The target is a bacterial heme NO-binding domain-containing protein. The binder, a nanobody, is modelled against a site where several helices meet a strand and its neighbouring loops, a surface that mixes charged side chains with nonpolar patches.

Target sequence: MKGIVFNLMEEAVSAEFGEETWDRLLDEAGLDGAYTSLGSYDDAEVVRLVEVASRILGIAPQDVLRWFGQRAMPLLVARYPQFFAPHASTRAFLLTLNSLIHPEVRKLYPGATPPVFDFDTSDSDTLVIGYNSARRLCALAEGFMQGAAAHYGQAARLTQPRCMHDGADKCVFHVQFTA

Starting nanobody: QVQLVESGGGLVQAGGSLRLSCAVSGRVSSLNSLGWFRQAPGKEREFVAGINRIGGKTYVADSAKGRFTISRDNAKNSVYLQMDSLKPEDTALYYCAAAQYIPPEKWYRPELFAYWGQGTQVTVSS

Backbone model:
């Protein structure tokens, strides 16, 4: 996991709950918090932070990940407006993830391994999105998609008929965006 | 399926108080942005107050600031609007609204909320 993920998490937690909460998460997770954006860190450190936050906030770990994705998206827009500005809609943005956004992320963050998404675009109203990654972070991906909808000024109805955390072979999202 | 049901509206004299309730059912854990809007006859729907499910941040529109308080009860999956010092200008149909996520600075935009209740009438007599 690239250090920028931890930097975004620190910023999101500090903005919502205060800097003392971030320090508490690090202490209880047994982490020193010396994250640099270009550094690479064990995925288990994200898992430990999520588990501590789940306990402190009294919400499921998947809800913590979804919350983080939602709050990280405005921070990414502020840092990389060029990734978002060319698109008129959330659907248009999401369809560029594999071909444009993720290749640019790999250039900016050497060693980054963003997920590859599957898209079914046969229905203009409902975008079907498949997620299959060894990290099993579909709730984080869901949060990012919800944050993107808010950025493009669209209402989102996102459901997940299949989830790998429920024993499925991958996560599948059904997403509708309305202006 | 997400459903929002408002209650607690009615007729009240100016200076009085009401408490509106919004019962939320369905996939509640996915709804992180909750709010109240109102619409008077012949006017556009306007934001009244909003609350985050996680973190509990609230925001109240200037027209209601100091008089209205938004709160929630996670155990009952409910959102409340306590309305004090009511004025005839507060007369409107009050709607509960929800979204999976909206940043608080954009809560004034009703088009971002994906789920809506049917509304409860508040009438403030002079």
């Amino acid at each position: 996991m690239k250090g920028i993920v931890f930097n975004l998490m620190e910023e999101a937690v500090s903005a919502e709950f205060g800097e003392e909460t971030w320090d508490r998460l690090l202490d209880e997770a047994g982490l020193d918090g010396a994250y640099t954006s270009l550094g690479s860190y064990d995925d288990a450190e994200v898992v430990r932070l999520v588990e501590v936050a789940s306990r402190i906030l009294g919400i499921a770990p998947q809800d913590v990940l979804r919350w983080f994705g939602q709050r990280a998206m405005p921070l990414l827009v502020a840092r990389y407006p060029q990734f978002f500005a060319p698109h008129a809609s959330t659907r248009a943005f999401l369809l560029t993830l594999n071909s444009l956004i993720h290749p640019e992320v790999r250039k900016l963050y050497p060693g980054a391994t963003p997920p590859v998404f599957d898209f079914d675009t046969s229905d203009s109203d409902t975008l079907v999105i498949g997620y299959n990654s060894a990290r099993r972070l579909c709730a984080l991906a869901e949060g990012f998609m919800q944050g993107a909808a808010a950025h493009y000024g669209q209402a989102a109805r996102l459901t997940q008929p299949r989830c790998m955390h429920d024993g499925a072979d991958k996560c599948v999202f059904h997403v509708q965006f309305t202006a | 399926q997400v459903q929002l049901v408002e209650s607690g509206g009615g007729l009240v004299q100016a200076g009085g108080s009401l408490r509106l309730s919004c019962a939320v059912s369905g996939r509640v854990s996915s709804l992180n942005s909750l709010g109240w809007f109102r619409q008077a006859p012949g006017k556009e729907r306007e934001f009244v107050a909003g609350i985050n499910r996680i973190g509990g941040k609230t925001y109240v529109a200037d027209s209601a600031k100091g008089r209205f308080t938004i709160s929630r009860d996670n155990a009952k999956n409910s959102v409340y609007l306590q309305m004090d010092s009511l004025k005839p200008e507060d007369t409107a149909l009050y709607y509960c609204a929800a979204a999976q996520y909206i940043p608080p600075e954009k809560w004034y935009r009703p088009e971002l909320f994906a789920y809506w209740g049917q509304g409860t009438q508040v009438t403030v007599s002079s």

Every structure and outcome described here is computed, and none rests on a binding measurement. Residues are numbered sequentially along each chain, not by an antibody scheme. Each variant is built on and compared with the reference, the best design so far, which at first is the starting nanobody.

The Q100E edit, in CDR3, underperforms the reference in silico. The binder's Gln100 lies against target Gln146 and Leu158, hydrogen bonds to the Leu158 backbone, and makes a main-chain hydrogen bond to target Gln70. Glu100 keeps the Gln70 and Gln146 contacts but loses Leu158 altogether. Glutamate has nearly the shape of glutamine but no amide to donate a hydrogen bond, which probably accounts for the loss.

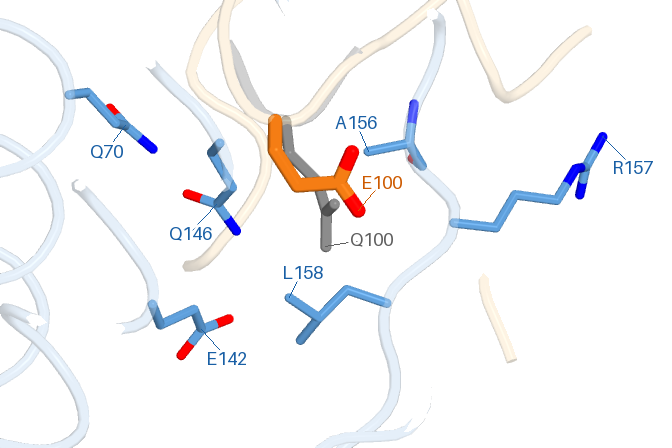
Q100E beside target Gln70, Gln146 and Leu158, with the old side chain in gray, the new one in orange and target residues in blue. Throughout, dashed lines are the polar contacts of just the one model drawn; the description keeps to bonds found in a majority of the models.

At the next position along CDR3, Y101Q underperforms by a wide margin. The binder's Tyr101 spans target Gln70 and Arg71 on one helix and Gln146, Gly147 and Ala150 on another. With glutamine there, the nanobody can no longer be placed reliably. Glycine and alanine leave a shallow stretch of helix that suits a flat ring, and a slim, flexible amide presumably cannot cover it.

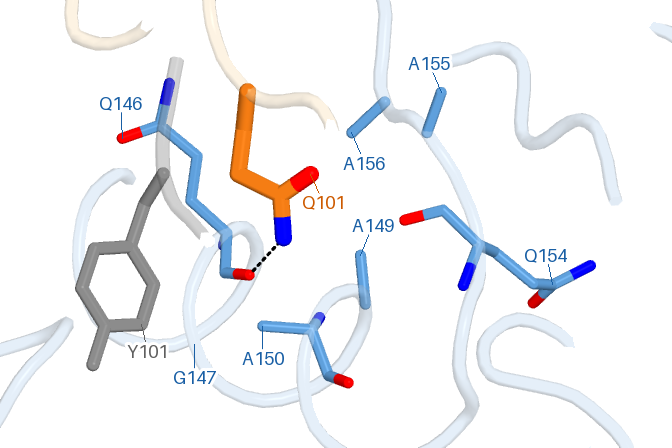
Y101Q with target residues including Gln146, Gly147 and Ala150.

In CDR2, the I54A variant falls far below the reference. The binder's Ile54 nestles against target Ile59 and Trp67, and trimming it to a methyl group leaves the binding mode uncertain. The likely reading is that this hydrophobic patch is an anchor and alanine is too short to use it.

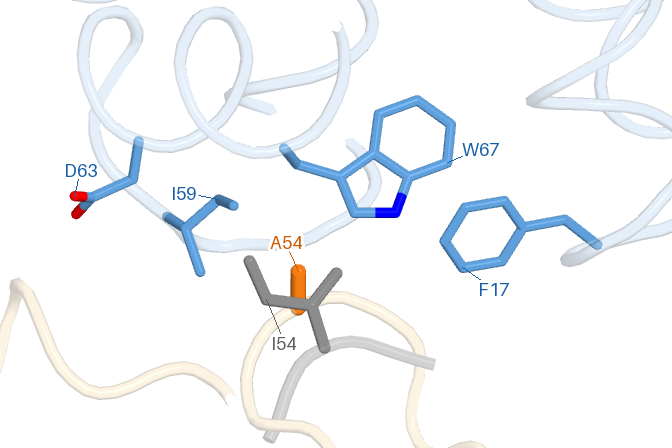
I54A with target Phe17, Ile59, Asp63 and Trp67.

E111N, in CDR3, performs about level with the reference. The binder's Glu111 only grazes target Ala155 and Ala179, whereas Asn111 hydrogen bonds to the Ala179 backbone. A bond to the very end of the target chain may be worth little more than the bonds to water it replaces. The edit is not kept.

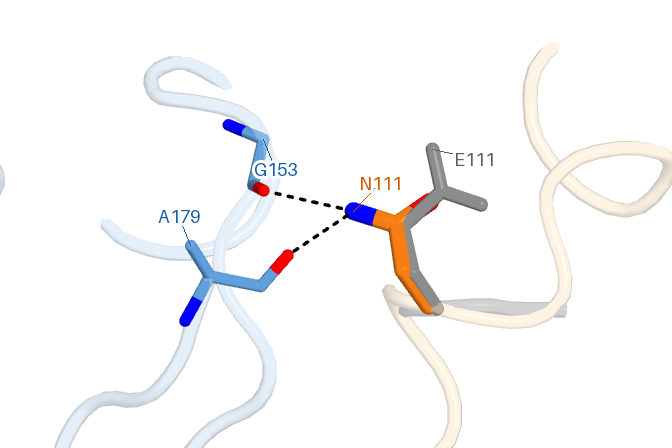
E111N with target Gly153 and Ala179.

Combining S29R in CDR1 with G55K in CDR2 gives a variant that underperforms badly in silico. In the reference, the binder's Ser29 brushes target Asp63, and its Gly55 is just within reach of target Glu16 and Phe17. Positive charges near those acids might look attractive, but the variant has no dependable docked structure. Long side chains may not fit, or the loop may need glycine's flexibility; the effects of the two edits cannot be separated.

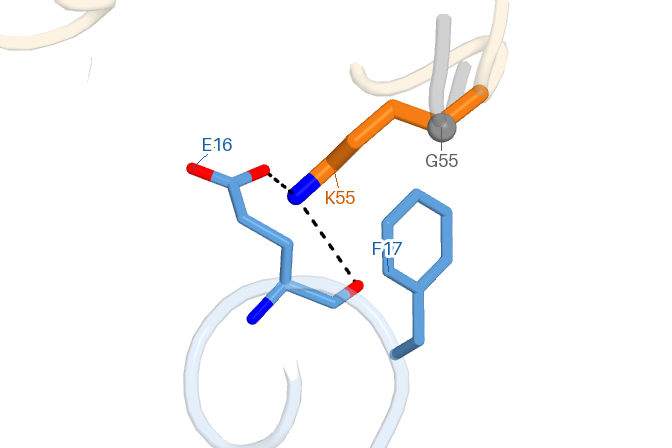
G55K with target Glu16 and Phe17.

With I54T, the nanobody underperforms the reference. Threonine is branched like isoleucine but smaller and polar, and it holds no lasting contact with target Ile59, Trp67 or anything else. CDR3 suffers too: the binder's Gln100 leaves target Gln146, and its Tyr101 leaves target Gly147 and Ala150. Together with the alanine result, this suggests that nonpolar bulk at position 54 helps seat the whole nanobody.

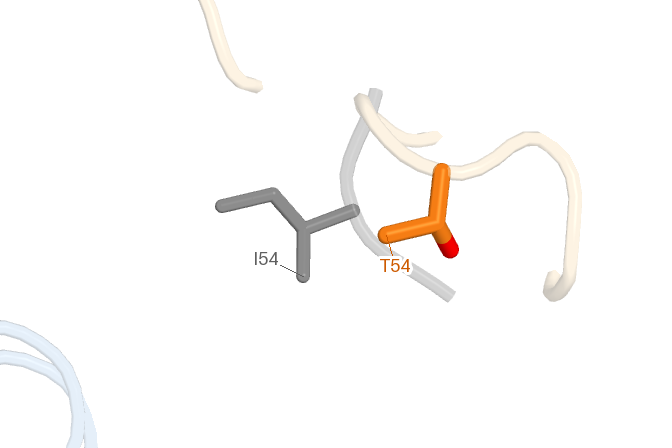
I54T, with the old binder laid onto the new pose and no target residue near enough to draw.

The Y101P edit underperforms heavily in silico. The ring that lay across the target helices from Gln70 to Ala150 is gone, and no trustworthy pose emerges. Proline may also distort CDR3, but since glutamine fares badly here too, loss of the tyrosine is the simpler explanation.

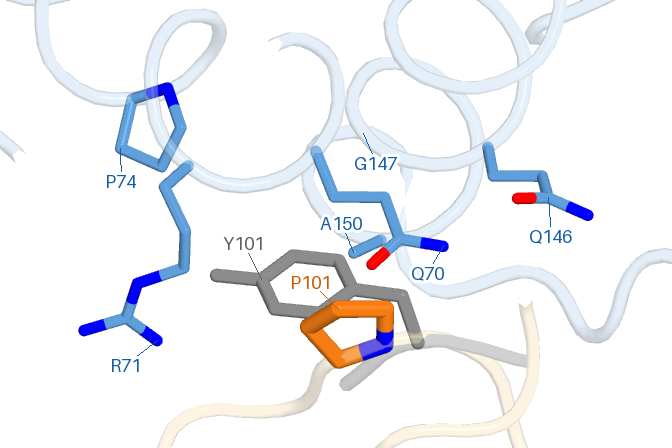
Y101P with target Gln70, Arg71, Pro74, Gln146, Gly147 and Ala150.

In CDR1, N32D outperforms the reference in silico. The binder's Asn32 hydrogen bonds to target Gln70, while Asp32 instead forms a salt bridge with the adjacent Arg71. The binder's Arg27 also comes to rest on target Thr159. The gain probably comes from setting a negative charge beside the arginine without adding bulk. This variant becomes the reference.

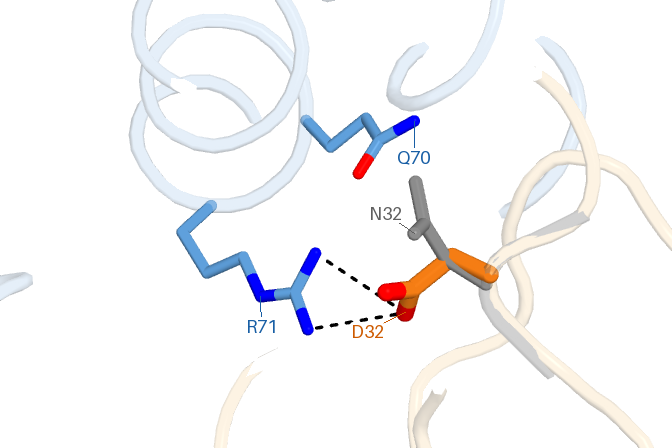
N32D with target Gln70 and Arg71.

D32G, at the same position, underperforms the new reference. Glycine gives up the salt bridge to target Arg71 and makes no stable contact in its place. The binder's Gln100 also loses its packing and hydrogen bond with target Leu158, and its Arg27 leaves target Thr159 and sits near the like charge of Arg66. The aspartate thus seems to steady contacts beyond its own, and it stays.

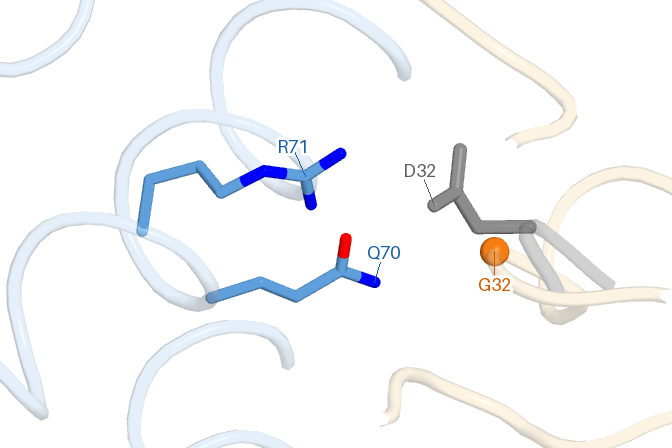
D32G with target Gln70 and Arg71.

The CDR3 pair A114E and Y115K underperforms in silico. In the reference, the binder's Ala114 makes a backbone hydrogen bond to target Arg157, and its Tyr115 leans on the same arginine. Glu114 replaces that hydrogen bond with packing and a salt bridge, but Lys115 finds no steady partner.

The pose also shifts. The nanobody picks up contacts with target Asp63, Arg66 and Arg157, while its Arg27, Gln100 and Tyr101 come away from target Thr159, Gln146 and Arg71, respectively. The new salt bridge apparently does not repay these losses, though neither edit can be blamed alone.

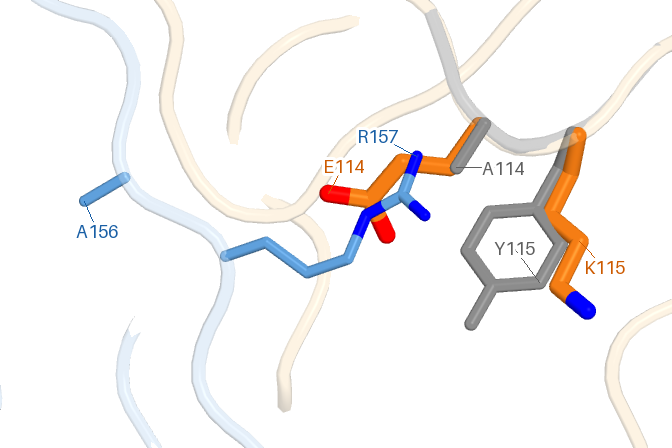
A114E and Y115K with target Ala156 and Arg157, the old binder laid onto the new pose.

The CDR3 pair Q100L and E111N outperforms the reference. The binder's Leu100 gives up glutamine's hydrogen bonds to target Gln70 and Leu158 and fits against Gln146, Ala156 and Arg157, where helix meets strand. Its Asn111 only skims target Gly153, Ala155 and Ala179, and its Arg27 trades target Thr159 for a place near Arg66.

Because E111N alone made no difference on the starting nanobody, the leucine is the likelier source of the gain, perhaps because this niche rewards nonpolar packing more than hydrogen bonding. Both edits pass into the reference.

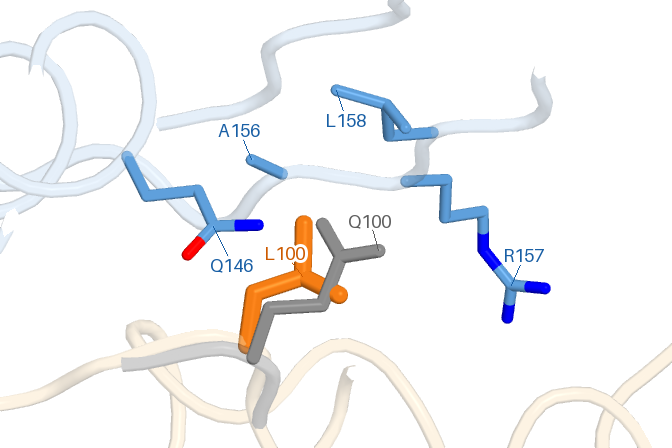
Q100L with target Gln146, Ala156, Arg157 and Leu158.

F113Y, also in CDR3, leaves performance in silico essentially unchanged. Either ring makes only glancing contact with target Ala155, so the added hydroxyl seems to find nothing useful to do. The reference keeps Phe113.

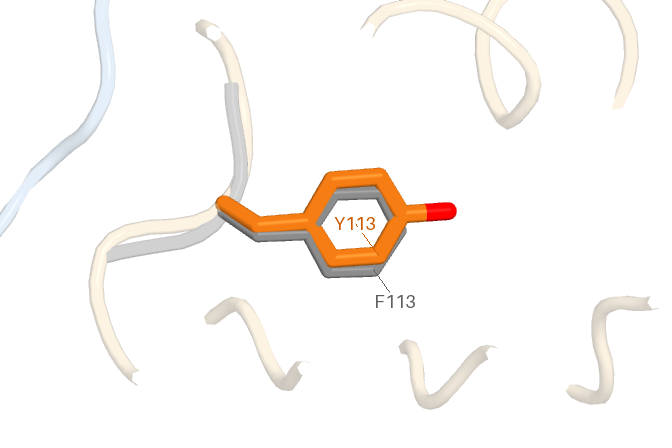
F113Y, with no target residue near enough to draw.

A variant carrying L100E and N111A greatly underperforms the reference. The binder's Glu100 still touches target Gln146 and makes a backbone hydrogen bond to Gln70, but it loses leucine's hold on Ala156 and Arg157. Its Ala111 remains at the fringe, near target Ala155 and Ala179. The binder's Tyr101, meanwhile, lifts off target Gln146, Gly147 and Ala150. Disturbing that tyrosine could explain the size of the drop, although this variant alone cannot divide the cost between the edits.

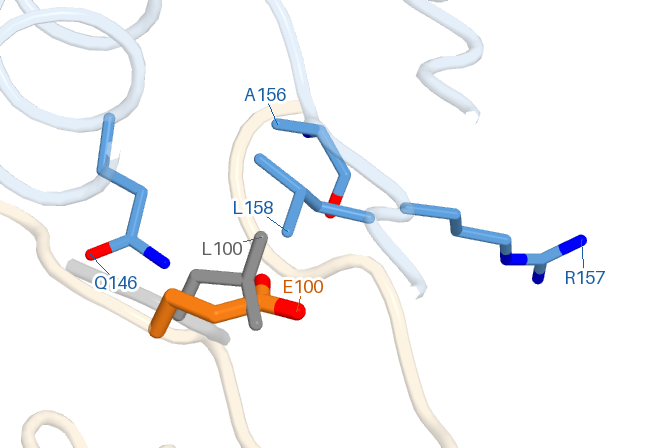
L100E with target Gln146, Ala156, Arg157 and Leu158.

Back in CDR1, S29H roughly matches the reference. Histidine, like serine, sits at the limit of contact with target Asp63 and Arg66. The position apparently has room for a ring but gains nothing from it, and the serine is retained.

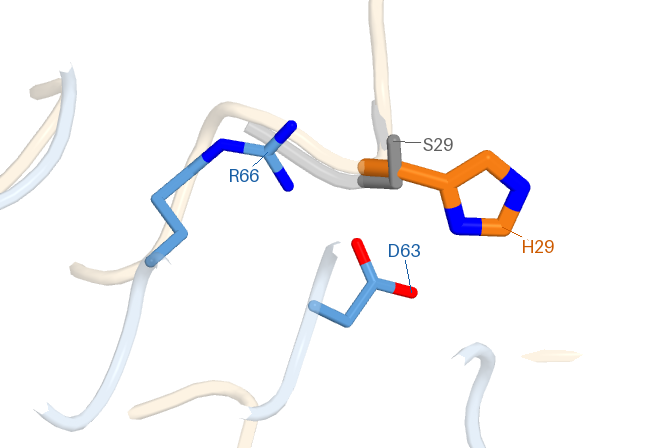
S29H with target Asp63 and Arg66.

The CDR2 edit N52V outperforms the reference in silico. Both asparagine and valine make only marginal contact with target Glu16 and Arg71, and elsewhere the binder's Arg27 loses its salt bridge to target Glu142. The contacts do not explain the improvement. An effect on the shape of CDR2 is possible, but that is conjecture. Val52 is carried into the reference.

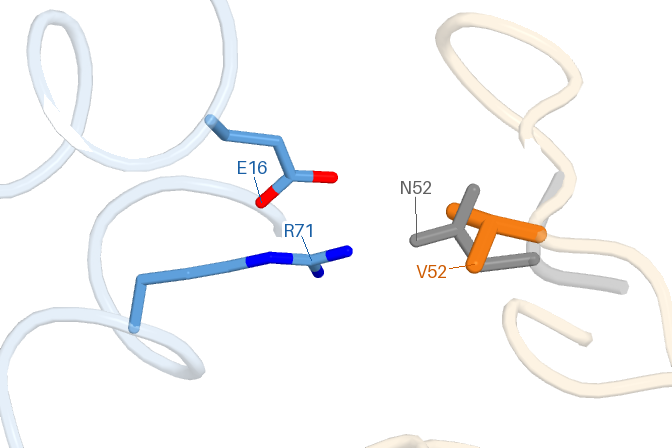
N52V with target Glu16 and Arg71.

Made on its own, L100E underperforms this reference. The binder's Leu100 here lies against target Gln146, Ala156, Arg157 and Leu158. Glutamate keeps only Gln146 of these, adding the backbone hydrogen bond to Gln70, and the binder's Tyr101 loses its own contact with Gln146. Glutamate has now trailed both glutamine and leucine, which suggests that a charge is poorly suited to this niche. The drop is smaller than with N111A alongside, so that edit may have added a cost, though the two references also differ at position 52.

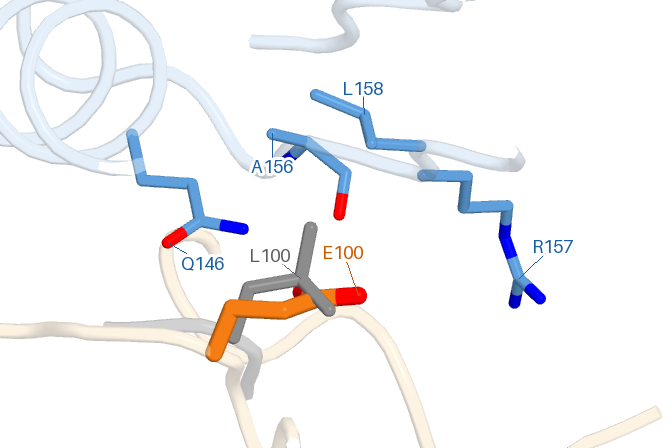
L100E beside target Gln146, Ala156, Arg157 and Leu158.

The best design overall carries N32D, N52V, Q100L and E111N. It far outperforms the starting nanobody in silico, and its interface is predicted with confidence.

Final nanobody: QVQLVESGGGLVQAGGSLRLSCAVSGRVSSLDSLGWFRQAPGKEREFVAGIVRIGGKTYVADSAKGRFTISRDNAKNSVYLQMDSLKPEDTALYYCAAALYIPPEKWYRPNLFAYWGQGTQVTVSS

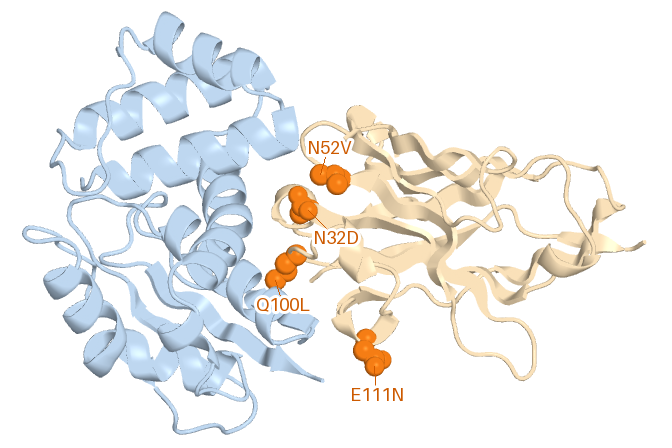
The whole final complex, with the target in pale blue, the binder in pale orange and the side chains that differ from the start as orange spheres.

Against this target, the predictions favor well-seated hydrophobic side chains supported by a compact complementary charge. On the binder, that means tyrosine at 101 lying across the helices, a bulky nonpolar residue such as isoleucine at 54 against target Ile59 and Trp67, leucine at 100 between target Gln146 and the strand, and aspartate at 32 facing target Arg71. Valine is preferred to asparagine at 52, for reasons that remain unclear.

The rest of the modelled interface is not tested residue by residue. The binder's Arg53 forms a salt bridge with target Asp63, its Pro103 and Lys106 engage target Ala150, its Leu112 covers target Gly153 and Gln154, and its Ala114 and Tyr115 hold target Arg157. Histidine at 29, tyrosine at 113 and asparagine at 111, all on the binder's rim, make little difference on their own.

The predictions disfavor replacing the binder's Tyr101, shrinking Ile54 or making it polar, putting glutamate at 100, and stripping the side chain from 32. They also disfavor the charged pairs tried at 29 and 55 and at 114 and 115. An added charge appears to help only where it meets a partner and leaves the central packing in place.